Substitutions in a minibinder against the Als operon repressor from Lachnospiraceae

Target sequence: MLTEIKEREKQSLTSAELNVIDWINENEEKIPDMSINEIADASFTSPATVSRAIRKCGFSGIAEMKYKISSQMNYIVEGKIVNEIFEKSITECKKTIEALDVDMILRVIRYIRFSEKIYILARGTTALIARDFEFQLQLLGYNAFVLSDSQIMRNSKKLFKENDIVMIFTLKNSTPELEMSAKFAKEVGATVITCCCIQGTSLEKYSDLSILGGRKKNNSMIEEFNVMSRLPLHIIARTLIDYLTL

Starting binder: NRETLRRLLEALIRKLFFLLRELRRGGLTPEERIDILWKVIILWELIYTISAELREEEEEEEEEE

The two are predicted to dock like this:
Amino acid sequence: MLTEIKEREKQSLTSAELNVIDWINENEEKIPDMSINEIADASFTSPATVSRAIRKCGFSGIAEMKYKISSQMNYIVEGKIVNEIFEKSITECKKTIEALDVDMILRVIRYIRFSEKIYILARGTTALIARDFEFQLQLLGYNAFVLSDSQIMRNSKKLFKENDIVMIFTLKNSTPELEMSAKFAKEVGATVITCCCIQGTSLEKYSDLSILGGRKKNNSMIEEFNVMSRLPLHIIARTLIDYLTL
Amino acid sequence: NRETLRRLLEALIRKLFFLLRELRRGGLTPEERIDILWKVIILWELIYTISAELREEEEEEEEEE
């Protein structure tokens, strides 16, 4: 549409101007990065002819045409990214629900019920899951505390006691602080429970129990944005709360 | 890239408003309503996450006077 010509407008265009428009239509993806001189050279004409053709197509000039083309391309890419995010996130949630092992859930629940304190460790925006889990546990009467600060995690050995639980929420590999805290917990005899979406993390050697959330590999479009939904971890946390109430 | 994340955030917000309008119009089957509700949940979670990351970067780089 941006590069299409109405029939009556064709009557006002020279053959050189029509050739420019045809070249632009065939090469739209290149246009945002081209000067008027480059377009003229590529279409074997002059900058004046290119300018006239652009204006006869209804643009005020090359800058407006380039802006409209770029905006349309960006809109299509953004729409594709959003749809891929939906497909990825829904798949990860379904995989998480399907993979939930009731026996593992009940084992985790038993440790929670007999614990003195529950420390819930998460970094960054994963702390949102940890804080909701903390709140829900406190409503149920448990001594639950979120640790999300790296300095507190590095100095957490004095906090942990033998009958405590250290629960770690992370999407993928741990940060050094999460691994350090897991090590401290094991050293004092606290129970380490990890909730993550990737196997083979450095946390595995310190974990007494692990719950694995679903993951679908990123494709190239989502990889540029490096955006990962934390919904699998929310599902795990909600499941634990629901089972605690039974 | 902050500009890329900002552009994605805007696209997610536009999609959220579109889906909320679809829910208000009515005429949806239960299956269609459930599908839209899943997408709304995903959008809320990601919009919040991306917004929080962008706020932290802005606070580190800019000061209000």
């Amino acid at each position: 549409m941006l590069t299409e010509i109405k029939e009556r407008e064709k009557q006002s265009l020279t053959s050189a101007e029509l050739n420019v428009i045809d070249w632009i239509n065939e090469n739209e993806e290149k246009i945002p990065d081209m000067s008027i001189n480059e377009i003229a050279d590529a279409s074997f004409t002059s900058p004046a002819t290119v300018s006239r053709a652009i204006r006869k197509c209804g643009f005020s000039g090359i800058a407006e045409m380039k802006y409209k083309i770029s905006s349309q391309m960006n809109y299509i890419v953004e729409g594709k990214i959003v749809n891929e995010i939906f497909e990825k996130s829904i798949t990860e949630c379904k995989k998480t629900i399907e993979a939930l092992d009731v026996d593992m859930i009940l084992r985790v629940i038993r440790y929670i019920r007999f614990s003195e304190k529950i420390y819930i460790l998460a970094r960054g925006t994963t702390a949102l899951i940890a804080r909701d889990f903390e709140f829900q546990l406190q409503l149920l009467g448990y001594n639950a505390f979120v640790l999300s600060d790296s300095q507190i995690m590095r100095n957490s050995k004095k906090l942990f006691k033998e009958n405590d639980i250290v629960m770690i929420f992370t999407l993928k590999n741990s940060t050094p602080e999460l691994e350090m805290s897991a090590k401290f917990a094991k050293e004092v005899g606290a129970t380490v429970i990890t909730c993550c979406c990737i196997q083979g993390t450095s946390l595995e050697k310190y974990s007494d129990l692990s719950i694995l959330g679903g993951r679908k590999k990123n494709n190239s479009m989502i990889e540029e944005f490096n955006v990962m939904s934390r919904l699998p971890l929310h599902i795990i946390a909600r499941t634990l709360i629901d089972y605690l109430t039974l | 890239n902050r500009e890329t994340l900002r552009r994605l955030l805007e696209a997610l917000i536009r999609k959220l408003f579109f889906l909320l309008r679809e829910l208000r119009r009515g005429g949806l089957t239960p299956e269609e309503r459930i599908d839209i509700l899943w997408k709304v949940i995903i959008l809320w979670e990601l919009i919040y996450t991306i917004s929080a990351e962008l706020r932290e970067e802005e606070e580190e780089e800019e000061e209000e006077e």

Every structure and outcome here reflects a computer prediction of the interface, and none was measured in a lab.

A11V presumably made the binder superior to the starting design at binding the target. On the binder's first helix, Ala11 had rested against the target's Glu78, and Val11 did the same. Valine's branched side chain may have covered the nonpolar stem of that glutamate more fully. The contacts alone did not explain the gain, though, since the binder's Arg7 lost its hydrogen bond to target Asn74 and its salt bridge with Glu78. This variant became the working design.

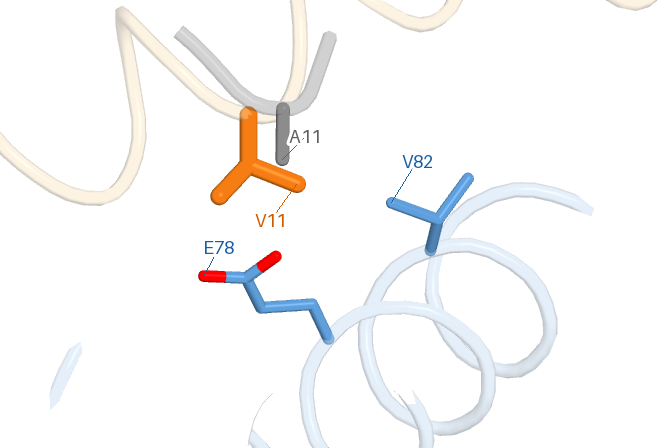
A11V beside target Glu78 and Val82, with the old side chain in gray, the new one in orange and target residues in blue. Here and below, any dashes link polar atoms that lie close in one sampled model; the text counts only contacts that most of the models share.

With K15A, binding probably deteriorated relative to the working design. Lys15, on the first helix, had lain across the target's Val82 and Phe86, whereas alanine reached only Val82. Lysine's long carbon chain can serve as a hydrophobic surface, and losing it apparently outweighed a new salt bridge between binder Glu53 and target Arg230. Lys15 stayed.

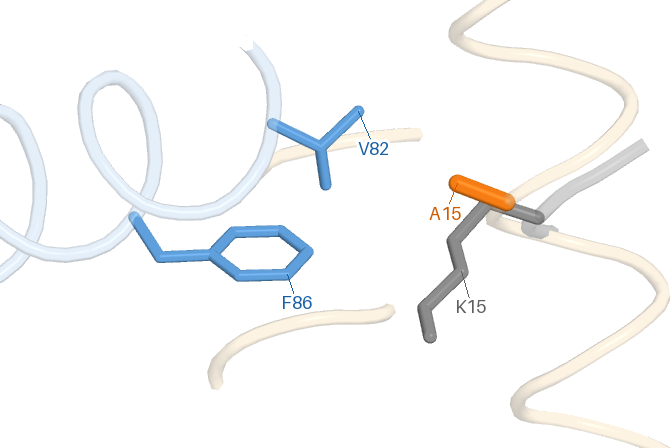
K15A with target Val82 and Phe86.

N1M+L12Y+K15Q+E53R probably lowered affinity for the target. The binder's Tyr12 leaned on target Ile85, which leucine had only grazed, and binder Thr49 picked up target Val227. Met1 and Arg53, however, lost their predecessors' faint contacts with target Glu224 and Thr125. Gln15 kept Val82 but missed Phe86, echoing the alanine result, although the blame could not be assigned to one substitution. None was kept.

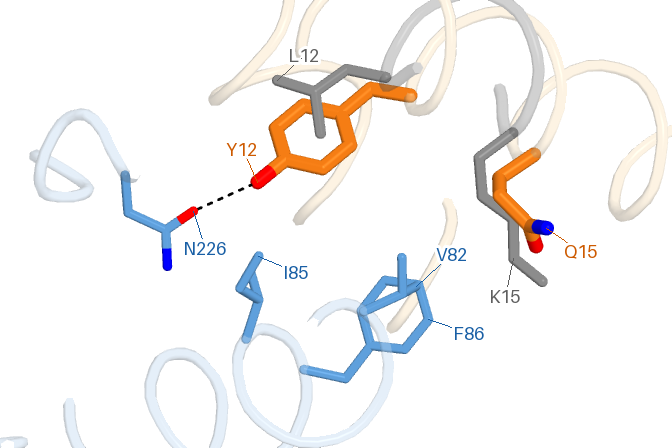
K15Q and L12Y with target Val82, Ile85, Phe86 and Asn226.

Next to the working design, the R7Y variant was predicted to bind better. Arg7, on the first helix, no longer had a steady partner. Tyr7 hydrogen-bonded to the target's Glu78 and settled against both that residue and Phe225. A ring tipped with a hydroxyl seemed well suited to a spot with an aromatic neighbor and an acidic one. R7Y was carried forward.

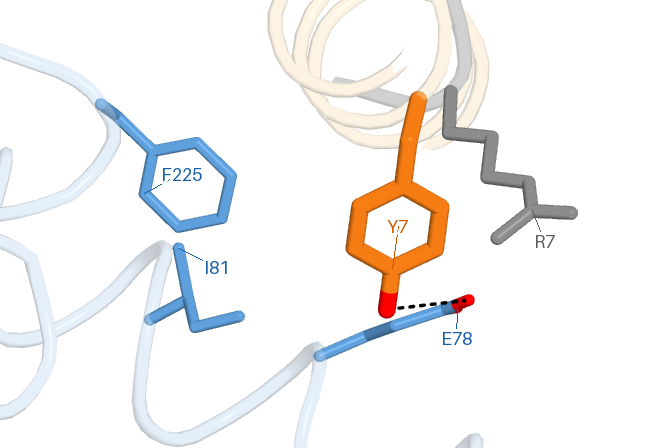
R7Y among target Glu78, Ile81 and Phe225.

For R14F+I41V+E45R+A52G, predicted binding fell far below that of the working design, and no reliable bound arrangement emerged. The binder's Arg14 had formed a salt bridge with target Glu78, Ile41 had touched Leu231, and Ala52 had brushed Thr125. Binder Glu45 had hydrogen-bonded to target Ser229 and the backbone of Arg230. Reversing its charge beside an arginine was a plausible cause, but the lost salt bridge or a helix-loosening glycine could also have contributed. The set was dropped.

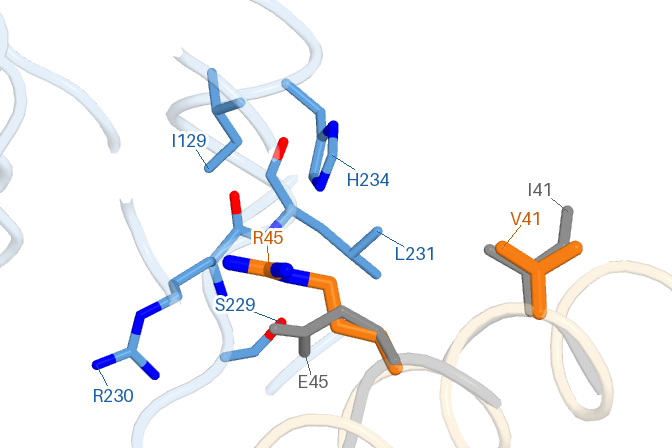
E45R and I41V, superimposed on the working design's pose, with target Ile129, Ser229, Arg230, Leu231 and His234.

Carrying T4P, the binder was expected to bind much like the working design. Thr4 had touched the target's Glu224 and Phe225, and proline retained only Phe225. Proline is often tolerated in the first turn of a helix, which may explain why it cost so little here. Thr4 was retained.

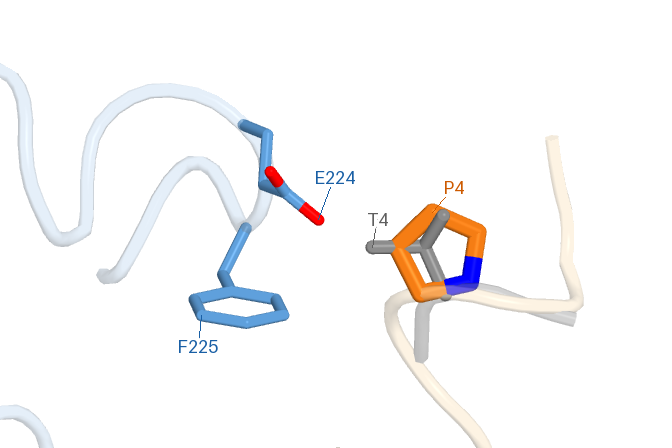
T4P next to target Glu224 and Phe225.

L43Y presumably made the binder far inferior to the working design, and the complex could not be modelled with confidence. Leu43, on the second helix, had sat against the target's Phe86, as had binder Lys15, Lys39 and Ile42. A larger, more rigid ring with a polar tip probably did not fit that crowded spot. Leucine stayed.

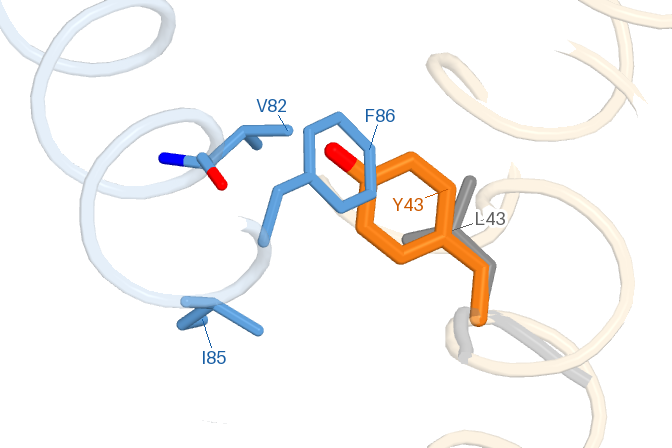
L43Y, overlaid on the working design's pose, near target Val82, Ile85 and Phe86.

For the E45T variant, binding probably weakened. From the second helix, Glu45 had reached the target loop containing Ser229 and Arg230, hydrogen-bonding to the serine and the arginine's backbone while also touching Leu231. Threonine made neither bond and merely skimmed Leu231, and the binder's Leu46 lost contact with Ser229. Being short and uncharged, threonine apparently could not stand in for the carboxylate, and it was not adopted.

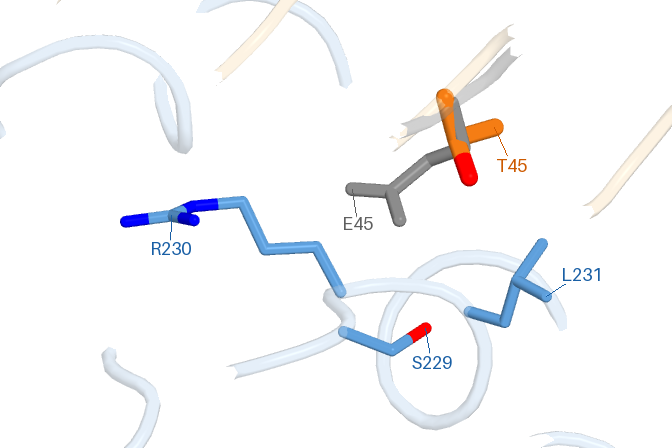
E45T facing target Ser229, Arg230 and Leu231.

In the prediction, V11N+I42L+Y48M+T49H sharply lowered affinity and left the binder's placement uncertain. Binder Val11 had contacted target Glu78, Tyr48 had contacted Leu128, and Thr49 had contacted Thr125. Binder Ile42 had nestled among target Phe86, Ser89 and Ile90, where even leucine's different branching might matter. With all of these changed together, the cause remained open, and the variant was discarded.

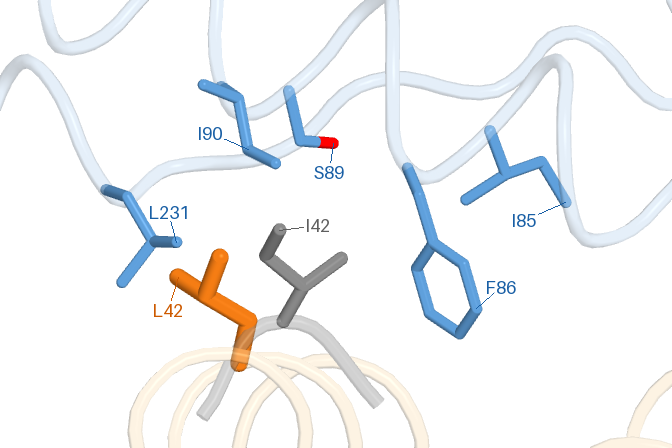
I42L, placed on the working design's pose, with target Ile85, Phe86, Ser89, Ile90 and Leu231.

Compared with the working design, L46Y+T49N+I50T+E53N was computed to bind better. All of these sat on the binder's second helix. Leu46 had touched target Val227 and Ser229, whereas Tyr46 lay against Ile85 and Val227 and hydrogen-bonded to the Val227 backbone. Thr49 had simply rested on target Thr125, but Asn49 hydrogen-bonded to it and to the Met228 backbone, and also touched Arg230. Asn53 traded glutamate's glancing contact with Arg230 for a hydrogen bond to the target's Asn226 backbone. Thr50 just grazed Val227, where isoleucine had made no steady contact.

Loops often leave backbone groups free for hydrogen bonding, and satisfying them plausibly drove the gain, though no single substitution could be credited. The gain came even though binder Tyr7 lost its hydrogen bond to Glu78, and binder Trp38 and Ile41 lost contact with target Cys93 and Leu231. The whole set entered the working design.

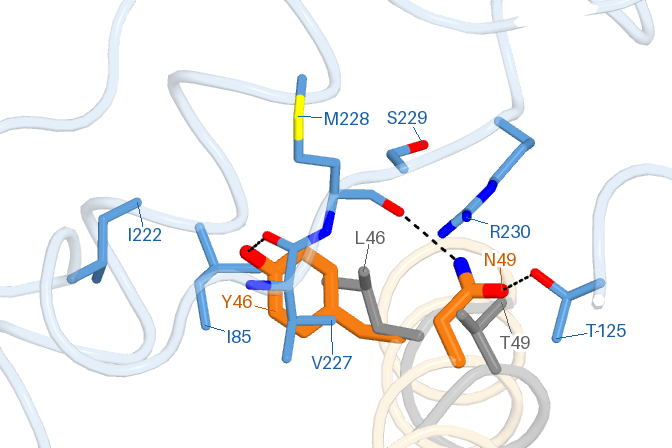
L46Y and T49N with target Ile85, Thr125, Ile222, Val227, Met228, Ser229 and Arg230.

With E45Q, modelled binding deteriorated severely, and no trustworthy complex was found. Glutamine has nearly the shape of glutamate, but it is neutral and replaces an accepting oxygen with a donating amide group. Together with the threonine result, this suggested that target Ser229 and the Arg230 backbone called for the carboxylate itself. The contacts did not show why glutamine cost more than threonine had in the earlier design. Glu45 stayed.

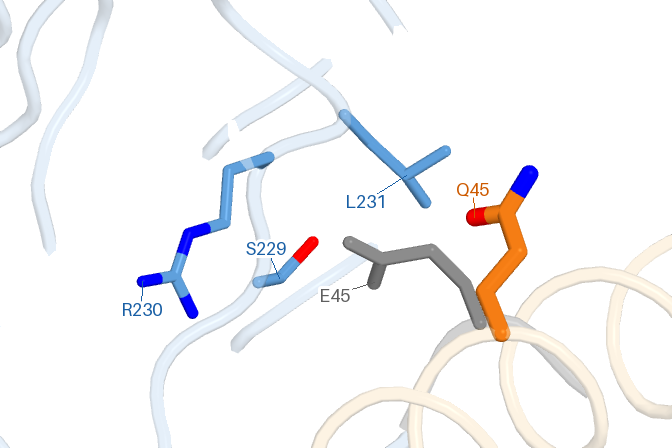
E45Q, superimposed on the working design's pose, with target Ser229, Arg230 and Leu231.

Carrying L19R, the binder was predicted to bind far worse than the working design and had no dependable position on the target. Leu19, on the first helix, had made only slight contact with target Phe86, too little to explain such a loss. A charge beside that hydrophobic patch, or disturbed packing between the binder's helices, might have been responsible. The substitution was rejected.

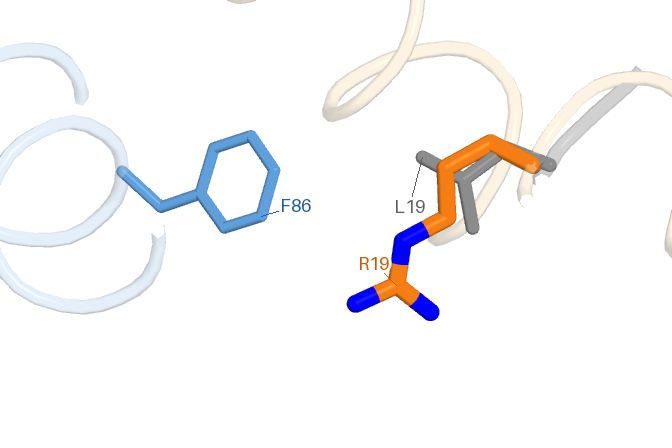
L19R, overlaid on the working design's pose, near target Phe86.

T4Y+L8Y+R14Y+K39L presumably left the binder much weaker than the working design, with no credible binding mode. Binder Thr4 and Leu8 had both touched target Phe225, and Lys39 had touched Phe86. The added rings may have crowded the first helix's binding face, and Tyr14 could not reproduce arginine's salt bridge with target Glu78. These effects could not be separated, and nothing was carried forward.

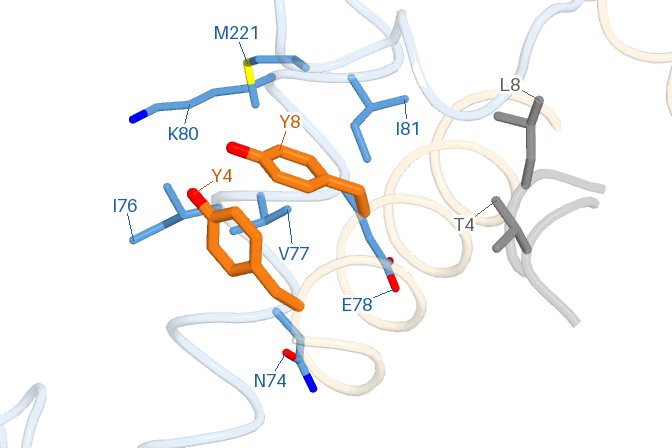
T4Y and L8Y, placed on the working design's pose, with target Asn74, Ile76, Val77, Glu78, Lys80, Ile81 and Met221.

For Y46R, binding probably deteriorated greatly, and the predicted docking became unreliable. The binder's Tyr46 had combined hydrophobic contact with target Ile85 and Val227 and a hydrogen bond to the Val227 backbone. Arginine can donate hydrogen bonds too, but its charge likely suited this nonpolar site poorly, given that leucine had also been accommodated there. Tyrosine was kept.

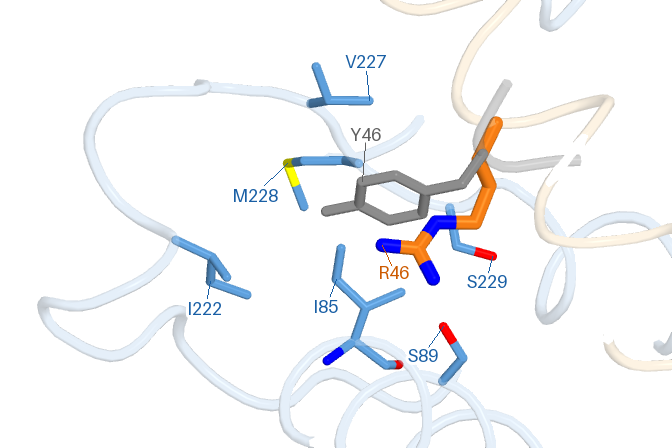
Y46R, superimposed on the working design's pose, with target Ile85, Ser89, Ile222, Val227, Met228 and Ser229.

According to the model, Y7Q+K15R+K39Q+E45Q cut affinity steeply and gave no convincing complex. It removed the binder's Tyr7 ring from target Phe225 and replaced both lysines bordering Phe86. Since E45Q alone had already caused a similar collapse, the result said little about the other substitutions. The working design stood.

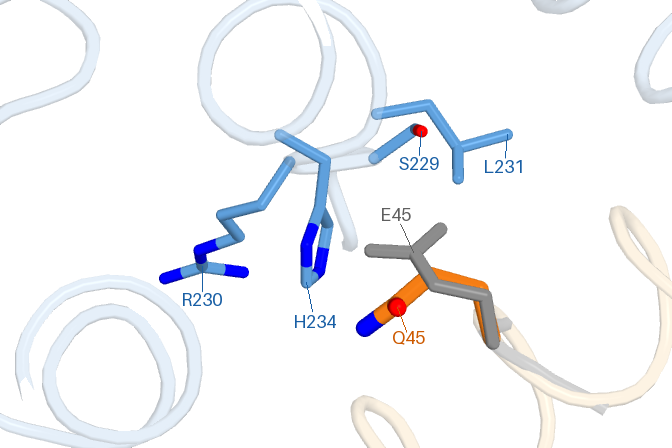
E45Q from this combination, overlaid on the working design's pose, with target Ser229, Arg230, Leu231 and His234.

Next to the working design, the L20Q variant was predicted to bind about equally well. Neither leucine nor glutamine at this first-helix position made steady contact with the target, so the change in polarity presumably had little to act on. Leu20 remained.

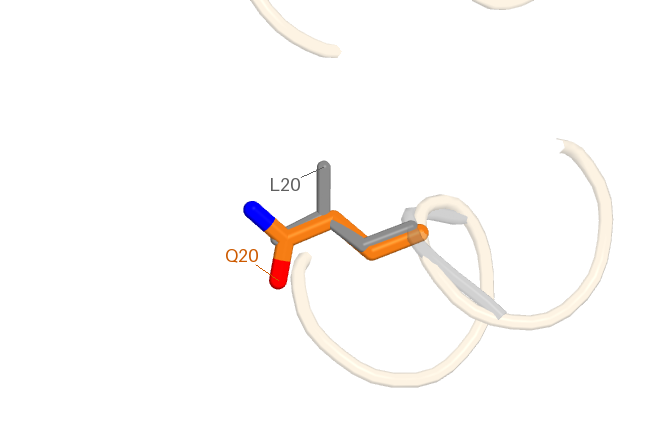
L20Q, with no target residue close enough to be drawn.

With R14L, expected binding dropped far below the working design's, and the binder could not be placed with any certainty. Leucine could not form the salt bridge that Arg14, on the first helix, had made with target Glu78. This substitution on its own pointed to that charge pair as an anchor, consistent with the earlier combinations containing R14F and R14Y. Arginine stayed.

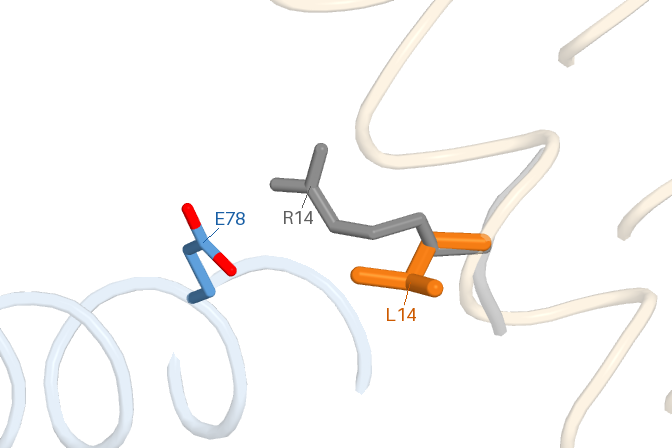
R14L, placed on the working design's pose, opposite target Glu78.

The best design overall therefore carried R7Y+A11V+L46Y+T49N+I50T+E53N. It had a confidently modelled interface and was predicted to bind far better than the starting binder.

Final binder: NRETLRYLLEVLIRKLFFLLRELRRGGLTPEERIDILWKVIILWEYIYNTSANLREEEEEEEEEE

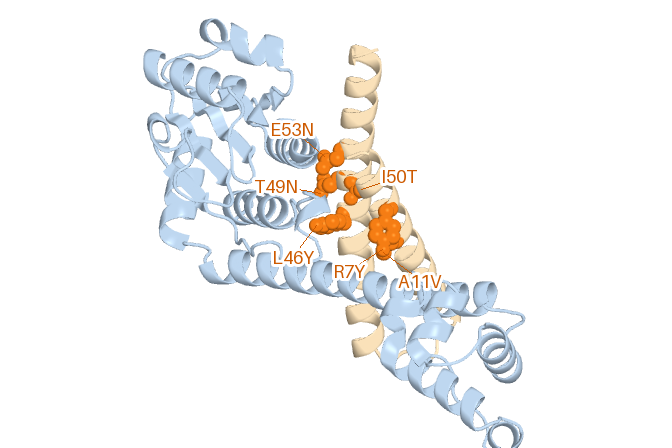
The whole final complex, with the target in pale blue, the binder in pale orange and side chains that differ from the start as orange spheres.

Along the target helix bearing Glu78, Val82 and Phe86, the predictions favored a positive partner for Glu78 at binder position 14, valine over alanine at 11, and the long lysine chain at 15. Tyrosine was preferred to arginine at 7, where it joined Thr4 and Leu8 around target Phe225. Binder Ile42 and Leu43 supplied aliphatic cover for Phe86.

At the target loop from Asn226 to Arg230, the predictions favored a glutamate at binder position 45 and an uncharged, largely hydrophobic side chain at 46. Tyr46, Asn49 and Asn53, introduced together with Thr50, all hydrogen-bonded to that loop's backbone. Positions 4 and 20 each tolerated the single substitution tried. The predictions argued against removing the charge at 14 or 45, trimming Lys15, putting tyrosine at 43, and placing arginine at 19 or 46.